Substitutions in a minibinder against a P-selectin-like protein

The target was a P-selectin-like protein, or possibly one domain of it, from Baetidae.

Target sequence: MCQHGCGAFPISGEHLNLTNLETGVYAVRKDLFNWDNVNSFCASHDLQAITLNSQLEFNLISAQLSAEFWTSARYESGEFVWAENSVLLPINSTLWADAEPDDFLTSNRACVKASPELKLFDDDCRRPLWFACEMPESCYV

Starting binder: QEQQYERQLDRLYDQFEQVQQQAQQQGGQGTPQQQQQLQQLAEQIQRVSQILHQLRKQRREAEGPFGPAALRRRRRRRRHRHRQ

Here is the predicted structure of the unmutated complex.
Amino acid sequence: MCQHGCGAFPISGEHLNLTNLETGVYAVRKDLFNWDNVNSFCASHDLQAITLNSQLEFNLISAQLSAEFWTSARYESGEFVWAENSVLLPINSTLWADAEPDDFLTSNRACVKASPELKLFDDDCRRPLWFACEMPESCYV
Amino acid sequence: QEQQYERQLDRLYDQFEQVQQQAQQQGGQGTPQQQQQLQQLAEQIQRVSQILHQLRKQRREAEGPFGPAALRRRRRRRRHRHRQ
């Protein structure tokens, strides 16, 4: 899917502005979407909800948004995973804020947001937050 | 108190989704009034969510891992069948 869309984004009535950062190409959106809508929106444009692969990427995206934003990660089948190839987000990752994650077993599907302080939190997947989509790694030459 | 905030939060999410769906049907982000309404609802959701999170945290500290809420989440299982 992403391999087919790399040179021609499907614009279903809206042209996305893309932002080139040192770590990749992103659509940074200040629209208030719940987690599922973020993932659907990104996929409909042949992008994917952001996976934070490095501290540099986290810094750069946080500078663009300056507020909480959704990531692609959520709790599934006993562990947190990023949507990109279901890569594990370990509970002991240093990316989590102190005492996080703390409510994922009692909340609806426990989705992962990022804060401007460069830390991850679990939260209710229904919350409307800002977000970023990223160009899949397979789209780069 | 916890149930009251849960119901309030559910209503706020329903309202947010309704306004957002209407704005999307009009194309793009909707009218400026709809955008303002969505922002106000998001702020209310944030405040109620924070209150509910704190109440649940306080309850968990008072009840421990086997309190009534944790047992209700397990639902009825076939435990009643076979303890003789």

Every structure and every effect on binding described here was computed, and none was measured.

The first mutant, Ala69Val in the binder's third helix, left predicted affinity essentially unchanged. Alanine had no steady partner, and valine only grazed the target's Leu105. The binder's Gln46 came to rest against the target's Arg127, with no evident benefit. The starting design remained the baseline.

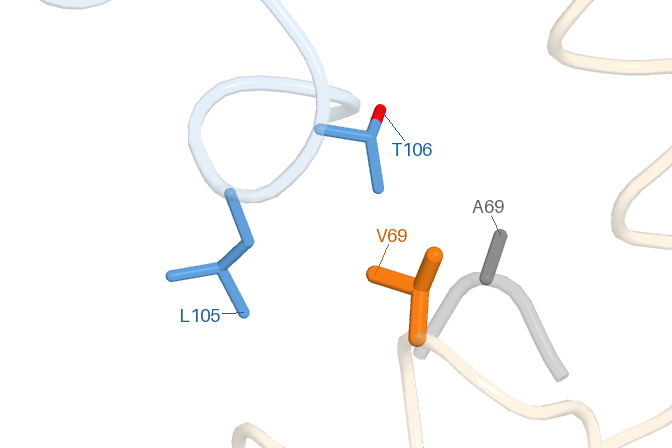
Ala69Val near Leu105 and Thr106, with the old side chain in gray (overlaid on the new pose), the new one in orange and the target's residues in blue. The close-ups each come from a single predicted structure, whose polar contacts are dashed; some don't hold up in repeat predictions, and the text doesn't count them.

With Ile45Leu, in the second helix, predicted binding was weaker. Both isomers packed against the target's Pro128, but the binder shifted, and its Gln46 met the target's Arg127. Isoleucine branches closer to the backbone than leucine, and that shape may have fitted the proline ring better. Isoleucine was kept.

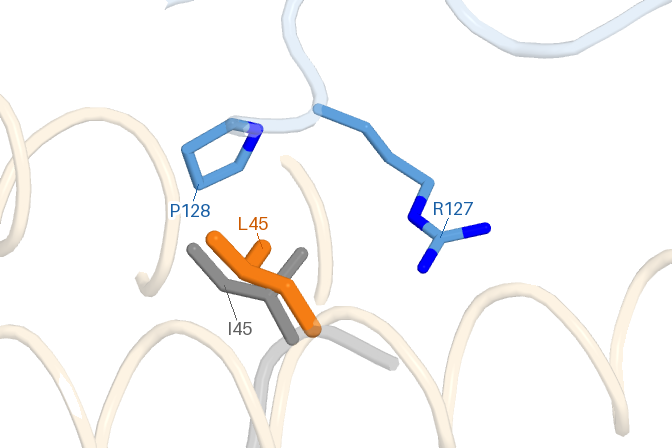
Ile45Leu with the target's Arg127 and Pro128.

Predicted affinity fell sharply for Gln29Ala/Ser49Glu/Arg73Leu. In a binder loop, Ala29 gave up a hydrogen bond to the target's Asp31. In the second helix, serine had only brushed the target's Arg127, whereas Glu49 put a negative charge close to its Asp123 and Asp124. Position 73, in the third helix, had no steady contact either way. The binder's Arg56 also approached the target's Arg109, and its Gln20 stopped packing on the target's Phe33. Charge repulsion was a plausible cause, though no single substitution could be blamed.

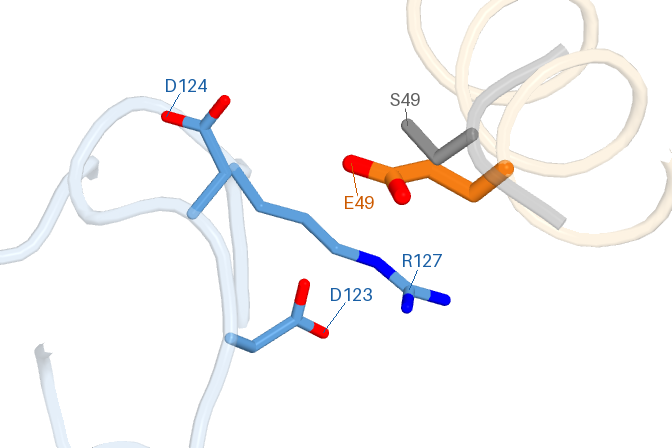
Ser49Glu with the target's Asp123, Asp124 and Arg127.

Ala42Asn/Arg76Leu/Arg77Tyr was favored by the calculation and became the baseline. In the second helix, alanine had skimmed the target's Leu32 and Pro128, and Asn42 now packed on Leu32. In the third helix, neither arginine had held a steady contact, but Leu76 settled against the target's Glu79, Phe80, Ile91 and Phe104, with Tyr77 also on Ile91. The pose shifted, bringing the binder's Arg60 and Ala69 onto the target's Leu105 and letting its Arg72 hydrogen-bond to the backbone of the target's Phe104. Covering this largely nonpolar patch probably helped, although the three substitutions shared the credit.

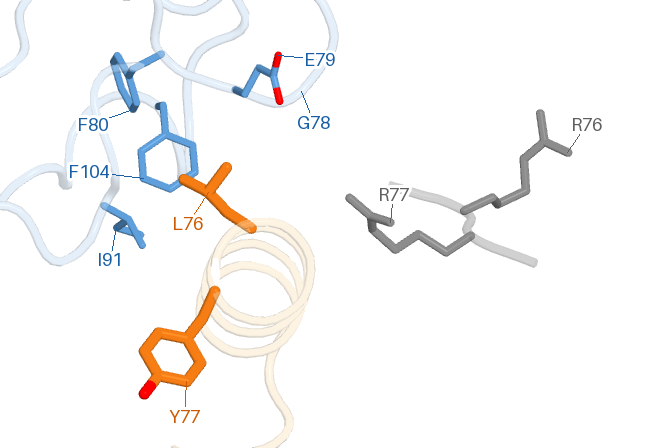
Arg76Leu/Arg77Tyr, with the old binder overlaid, beside the target's Glu79, Phe80, Ile91 and Phe104.

Leu76Ile made no appreciable difference to predicted binding, so leucine stayed. Isoleucine still packed on the target's Ile91 and Phe104 but no longer on Glu79 or Phe80. This suggested that the first two were the more important partners, and that either isomer could cover them.

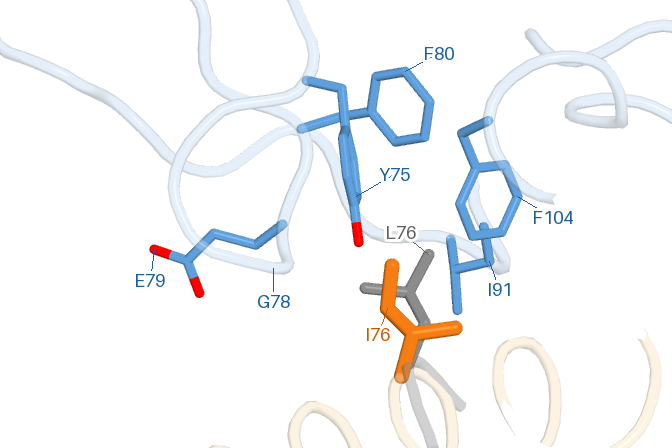
Leu76Ile with the target's Glu79, Phe80, Ile91 and Phe104.

His80Gln, farther along the third helix, was expected to enhance affinity and was carried forward into the baseline. Like histidine, glutamine packed on the target's Leu88, Pro90 and Ile91 and hydrogen-bonded to the Ile91 backbone. Elsewhere, the binder's Arg72 gained a hydrogen bond to the target's Tyr75, while its Leu76 and Arg79 lost packing on the target's Phe80 and Gly78, respectively. The flexible amide may have let the helix sit more comfortably, but the contacts at position 80 did not explain the gain.

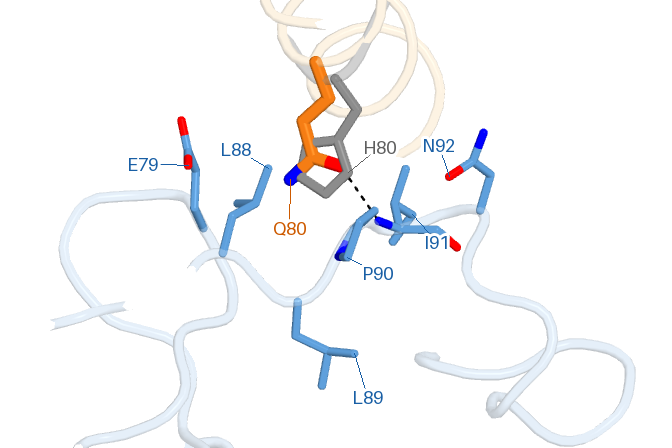
His80Gln with the target's Leu88, Pro90 and Ile91.

The calculation disfavored Ser49Tyr. Serine had no steady contact in this baseline, while tyrosine hydrogen-bonded to the target's Lys113, Asp123 and Arg127 and packed on the latter two. Other small gains came with costs: the binder's Asp10 moved near the like-charged Asp124 of the target, and its His53 and Arg60 left the target's Asp102 and Leu105, respectively. A bulky residue here apparently made local contacts at the expense of the wider fit.

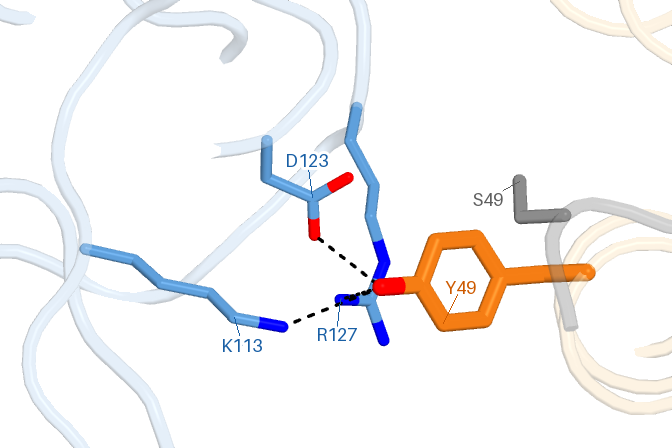
Ser49Tyr with the target's Lys113, Asp123 and Arg127.

Predicted affinity held steady with Glu17Asp, in the first helix. Glutamate had hydrogen-bonded to the target's Asn34, which the shorter aspartate scarcely reached. That bond seemed to contribute little, and the baseline was unchanged.

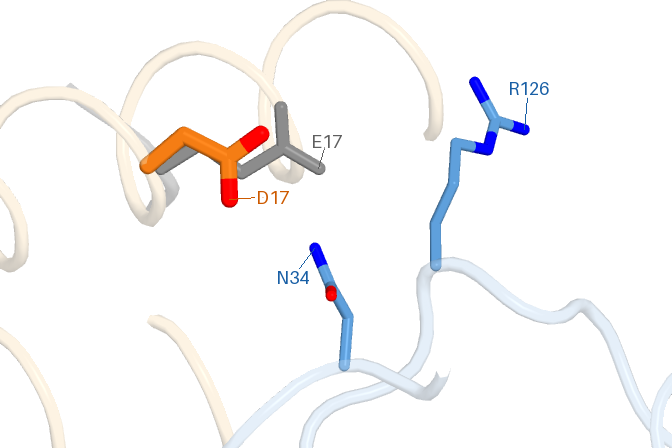
Glu17Asp with the target's Asn34 and Arg126.

Gln20Asp/Leu76Gly/Arg83Asn was expected to reduce affinity greatly. In the first helix, Gln20 had hydrogen-bonded to the backbone of the target's Leu32 and packed on its Phe33. In the third, Leu76 had covered the target's Glu79, Ile91 and Phe104, and Arg83 had formed a salt bridge with that Glu79. None of the replacements held a steady contact, and the binder shifted, losing some packing on the target's Asp102 and Leu105. Glycine also tends to destabilize helices, but these effects could not be separated.

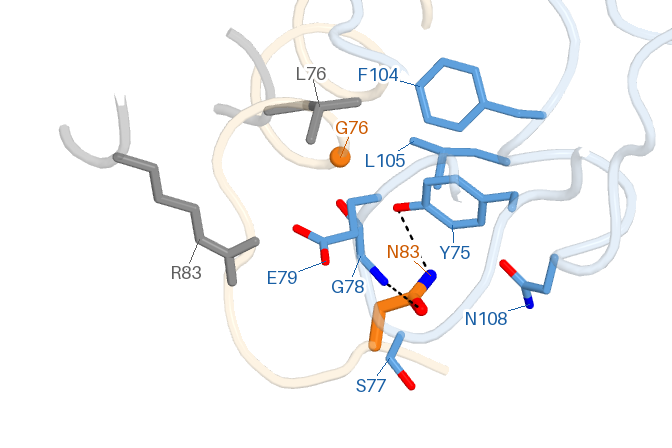
Leu76Gly/Arg83Asn with the target's Tyr75, Glu79 and Phe104.

Arg73Tyr was neither favored nor disfavored, and was not adopted. In this baseline, arginine hydrogen-bonded to the backbone of the target's Ala99 and Pro101 and packed on its Leu105. Tyrosine lost those bonds but lay against Ile91, Phe104 and Leu105, while the binder's Arg60 reached the target's Thr106. Added nonpolar contact appeared to offset the missing hydrogen bonds.

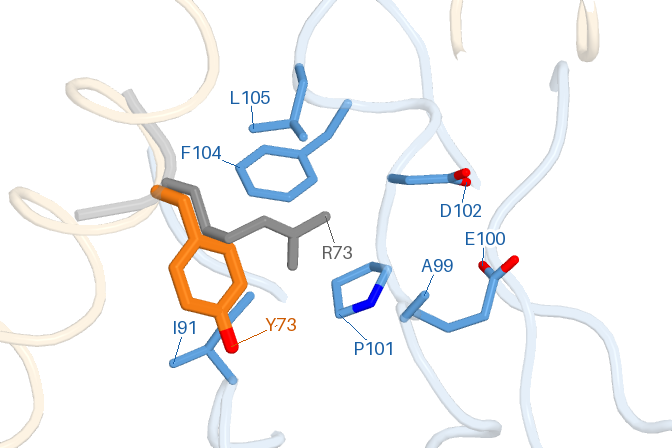
Arg73Tyr with the target's Ile91, Ala99, Pro101, Phe104 and Leu105.

Predicted binding was much weaker for Asn42Met/Arg60Lys/Leu76Tyr. Met42 kept the target's Leu32 and reached its Pro128, which the binder's Tyr13 also gained and its Ile45 lost. In the second helix, Arg60 had packed on the target's Asp102 and Leu105 and formed a salt bridge with Asp102; lysine instead bonded to the Asp102 backbone and paired with Asp103. Tyr76 retained leucine's partners, adding the target's Tyr75 and a hydrogen bond to its Phe80 backbone. The binder's His53 left the target's Asp102. The new contacts may have displaced better ones, though the responsible substitution was unclear.

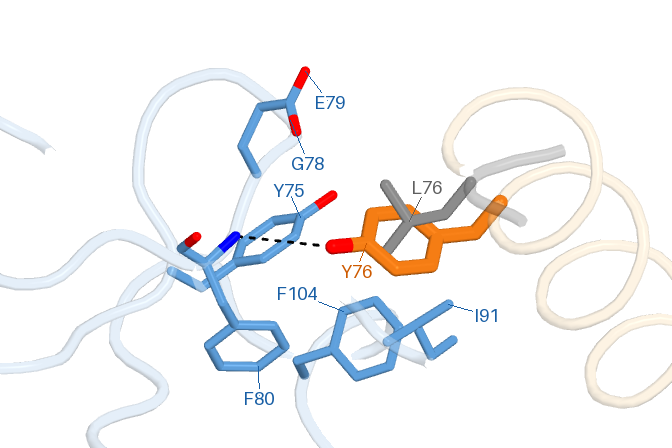
Leu76Tyr with the target's Tyr75, Glu79, Phe80, Ile91 and Phe104.

For Gln46Asn, in the second helix, predicted affinity stayed about level. Asparagine formed a hydrogen bond to the target's Arg127, which glutamine had only brushed. Such a bond often just replaces one to water, which may be why it earned nothing. Glutamine was retained.

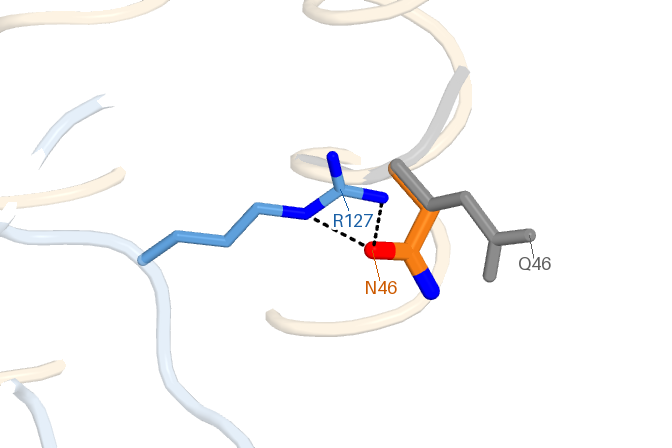
Gln46Asn with the target's Arg127.

Asn42Leu/Arg59Ser/Arg73Asn was strongly disfavored by the calculation. Leu42 moved from the target's Leu32 to its Pro128, and the binder's Ile45 again lost that proline. Ser59, in the second helix, dropped only a glancing contact with the target's Thr106, while Asn73 made none of arginine's contacts with the target's Ala99, Pro101 and Leu105. The binder's Gln20 and Arg60 lost packing too, although its Ser49 and Arg60 gained polar contacts. Either competition for Pro128 or the short side chain at 73 could have contributed.

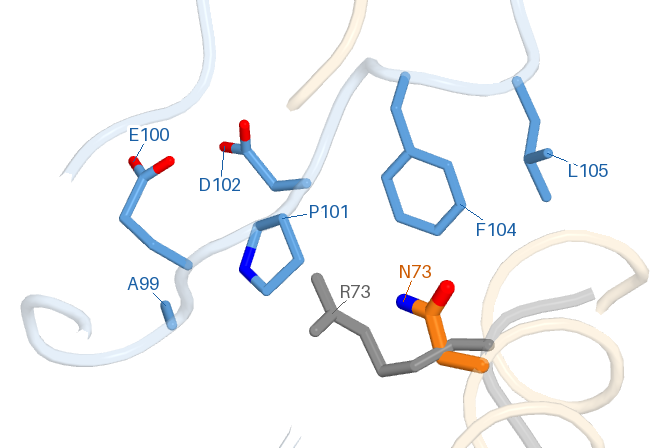
Arg73Asn with the target's Ala99, Pro101 and Leu105.

Arg73Lys/Tyr77Trp/Arg83Tyr, all in the third helix, left predicted binding much as it was and was not carried forward. Lysine preserved arginine's contacts and added the target's Ile91, and tryptophan extended from that Ile91 to Asn92. Tyr83 exchanged the salt bridge to the target's Glu79 for packing on its Leu88 and Pro90. The binder's Gln80 and His53 lost packing on the target's Pro90 and Asp102, respectively. Gains and losses may have cancelled.

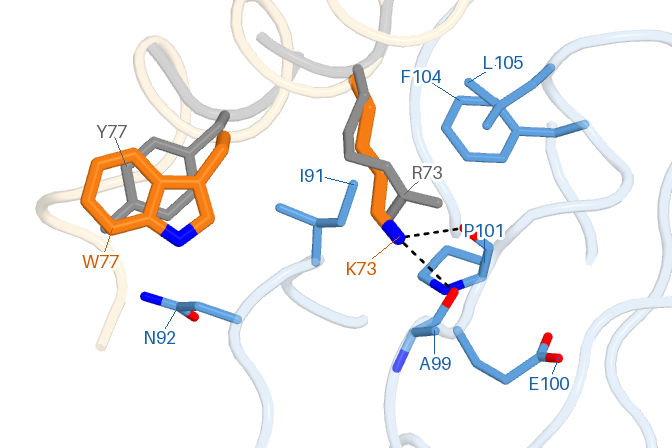
Arg73Lys/Tyr77Trp with the target's Ile91, Asn92, Ala99, Pro101 and Leu105.

Predicted affinity decreased with Leu76Arg, which restored the starting residue. Arginine hydrogen-bonded to the target's Tyr75, a bond the binder's Arg72 lost, and abandoned the packing on the target's Glu79, Ile91 and Phe104. The binder's His53 and Ala69 also lost packing. This single reversion showed that leucine itself mattered, probably because a charged side chain covered the nonpolar patch poorly.

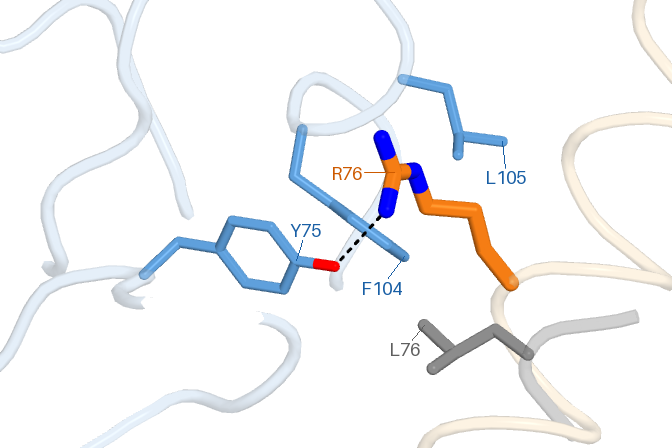
Leu76Arg, with the old binder overlaid, beside the target's Tyr75, Phe104 and Leu105.

A large fall in predicted affinity followed Arg56Asn/Arg60Tyr/Arg79Thr. In the second helix, Asn56 turned a glancing contact with the target's Thr106 into packing and a hydrogen bond, while Tyr60 kept the target's Leu105 but lost Asp102, salt bridge included. In the third, Thr79 gave up a hydrogen bond to the backbone of the target's Gly78 and only skimmed its Glu79. The binder's His53 lost packing on the target's Asp102, and its Arg72 no longer bonded to the target's Tyr75. Removing three positive charges facing an acidic surface was a likely, but unproven, cause.

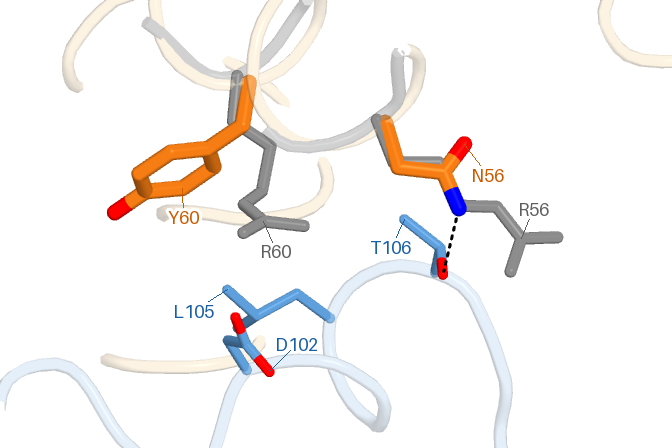
Arg56Asn/Arg60Tyr with the target's Asp102, Leu105 and Thr106.

His53Lys, in the second helix, produced no clear change in predicted affinity. Histidine had packed on and hydrogen-bonded to the target's Asp102, whereas lysine formed salt bridges with both Glu100 and Asp102. The binder's Phe16 gained the target's Leu32, but its Glu17, Gln20 and Arg72 each lost a contact, perhaps offsetting the charge pairing. Histidine stayed.

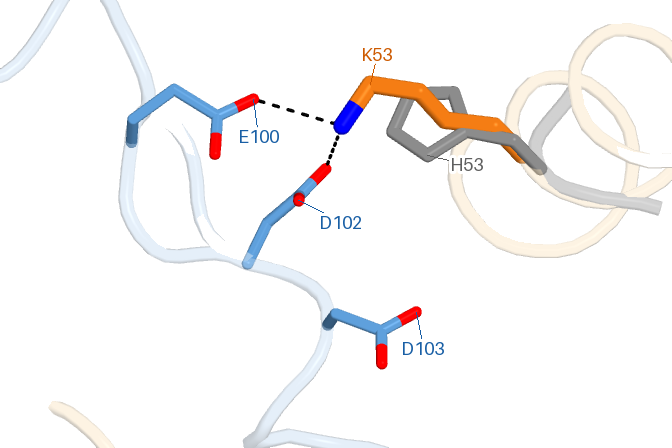
His53Lys with the target's Glu100, Asp102 and Asp103.

Ala69Lys was expected to reduce affinity. Alanine had packed on the target's Leu105, but lysine found no steady partner. The binder's His53 and Arg60 also left the target's Asp102 and Leu105, respectively, although its Tyr13 gained the target's Pro128. Since valine had been tolerated in the starting design, this position seemed to suit a small nonpolar side chain better than a long charged one.

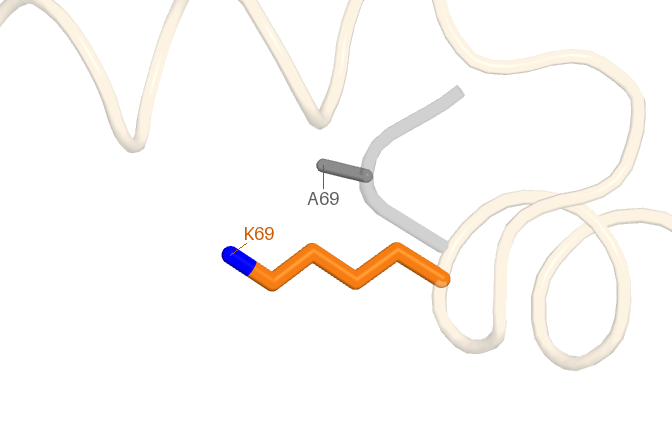
Ala69Lys, with the old binder overlaid and no target residue close enough to be drawn.

The best design overall was Ala42Asn/Arg76Leu/Arg77Tyr/His80Gln. Its predicted binding was far stronger than that of the starting design, and its interface was modelled with confidence.

Final binder: QEQQYERQLDRLYDQFEQVQQQAQQQGGQGTPQQQQQLQQLNEQIQRVSQILHQLRKQRREAEGPFGPAALRRRRLYRRQRHRQ

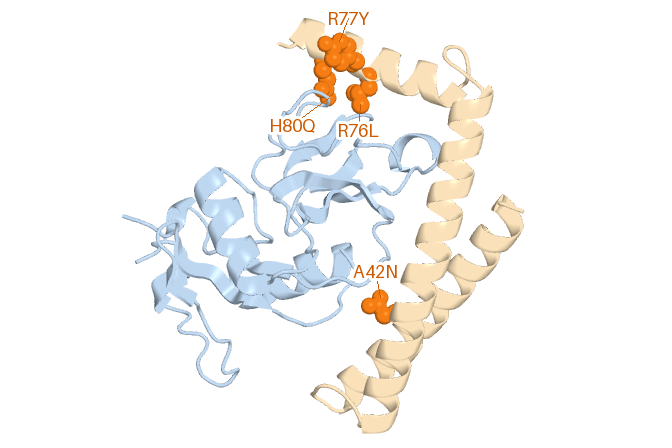
The final complex, with the target in pale blue, the binder in pale orange and the side chains that differ from the start as orange spheres.

The predictions favored a third helix that covered the target's Ile91, Phe104 and Leu105. This called for a medium aliphatic side chain, leucine or isoleucine, at binder position 76 and a small nonpolar one at 69. Glutamine was preferred to histidine at 80, an aromatic residue at 77 was part of the favored combination, and arginine, lysine or tyrosine was acceptable at 73. The binder's Arg72, Arg79 and Arg83 supplied polar contacts around this patch.

On the second helix, the predictions favored isoleucine over leucine at 45, against the target's Pro128, and a small serine at 49. Near the target's Asp102, histidine or lysine served at 53, and the best design kept Arg60. The binder's Asn42 and Gln20 met the target's Leu32, while its Asp10, Tyr13 and Phe16, never varied, engaged the target's stretch from Asp124 to Pro128.

The substitutions to avoid on their own were leucine at 45, tyrosine at 49, lysine at 69 and arginine at 76. Glutamate at 49, methionine or leucine at 42, replacement of Gln20 or Arg60, asparagine at 73, and glycine or tyrosine at 76 were suspect, having appeared only in disfavored combinations. Extra contacts at one position did not raise predicted affinity when they came at the cost of the fit elsewhere.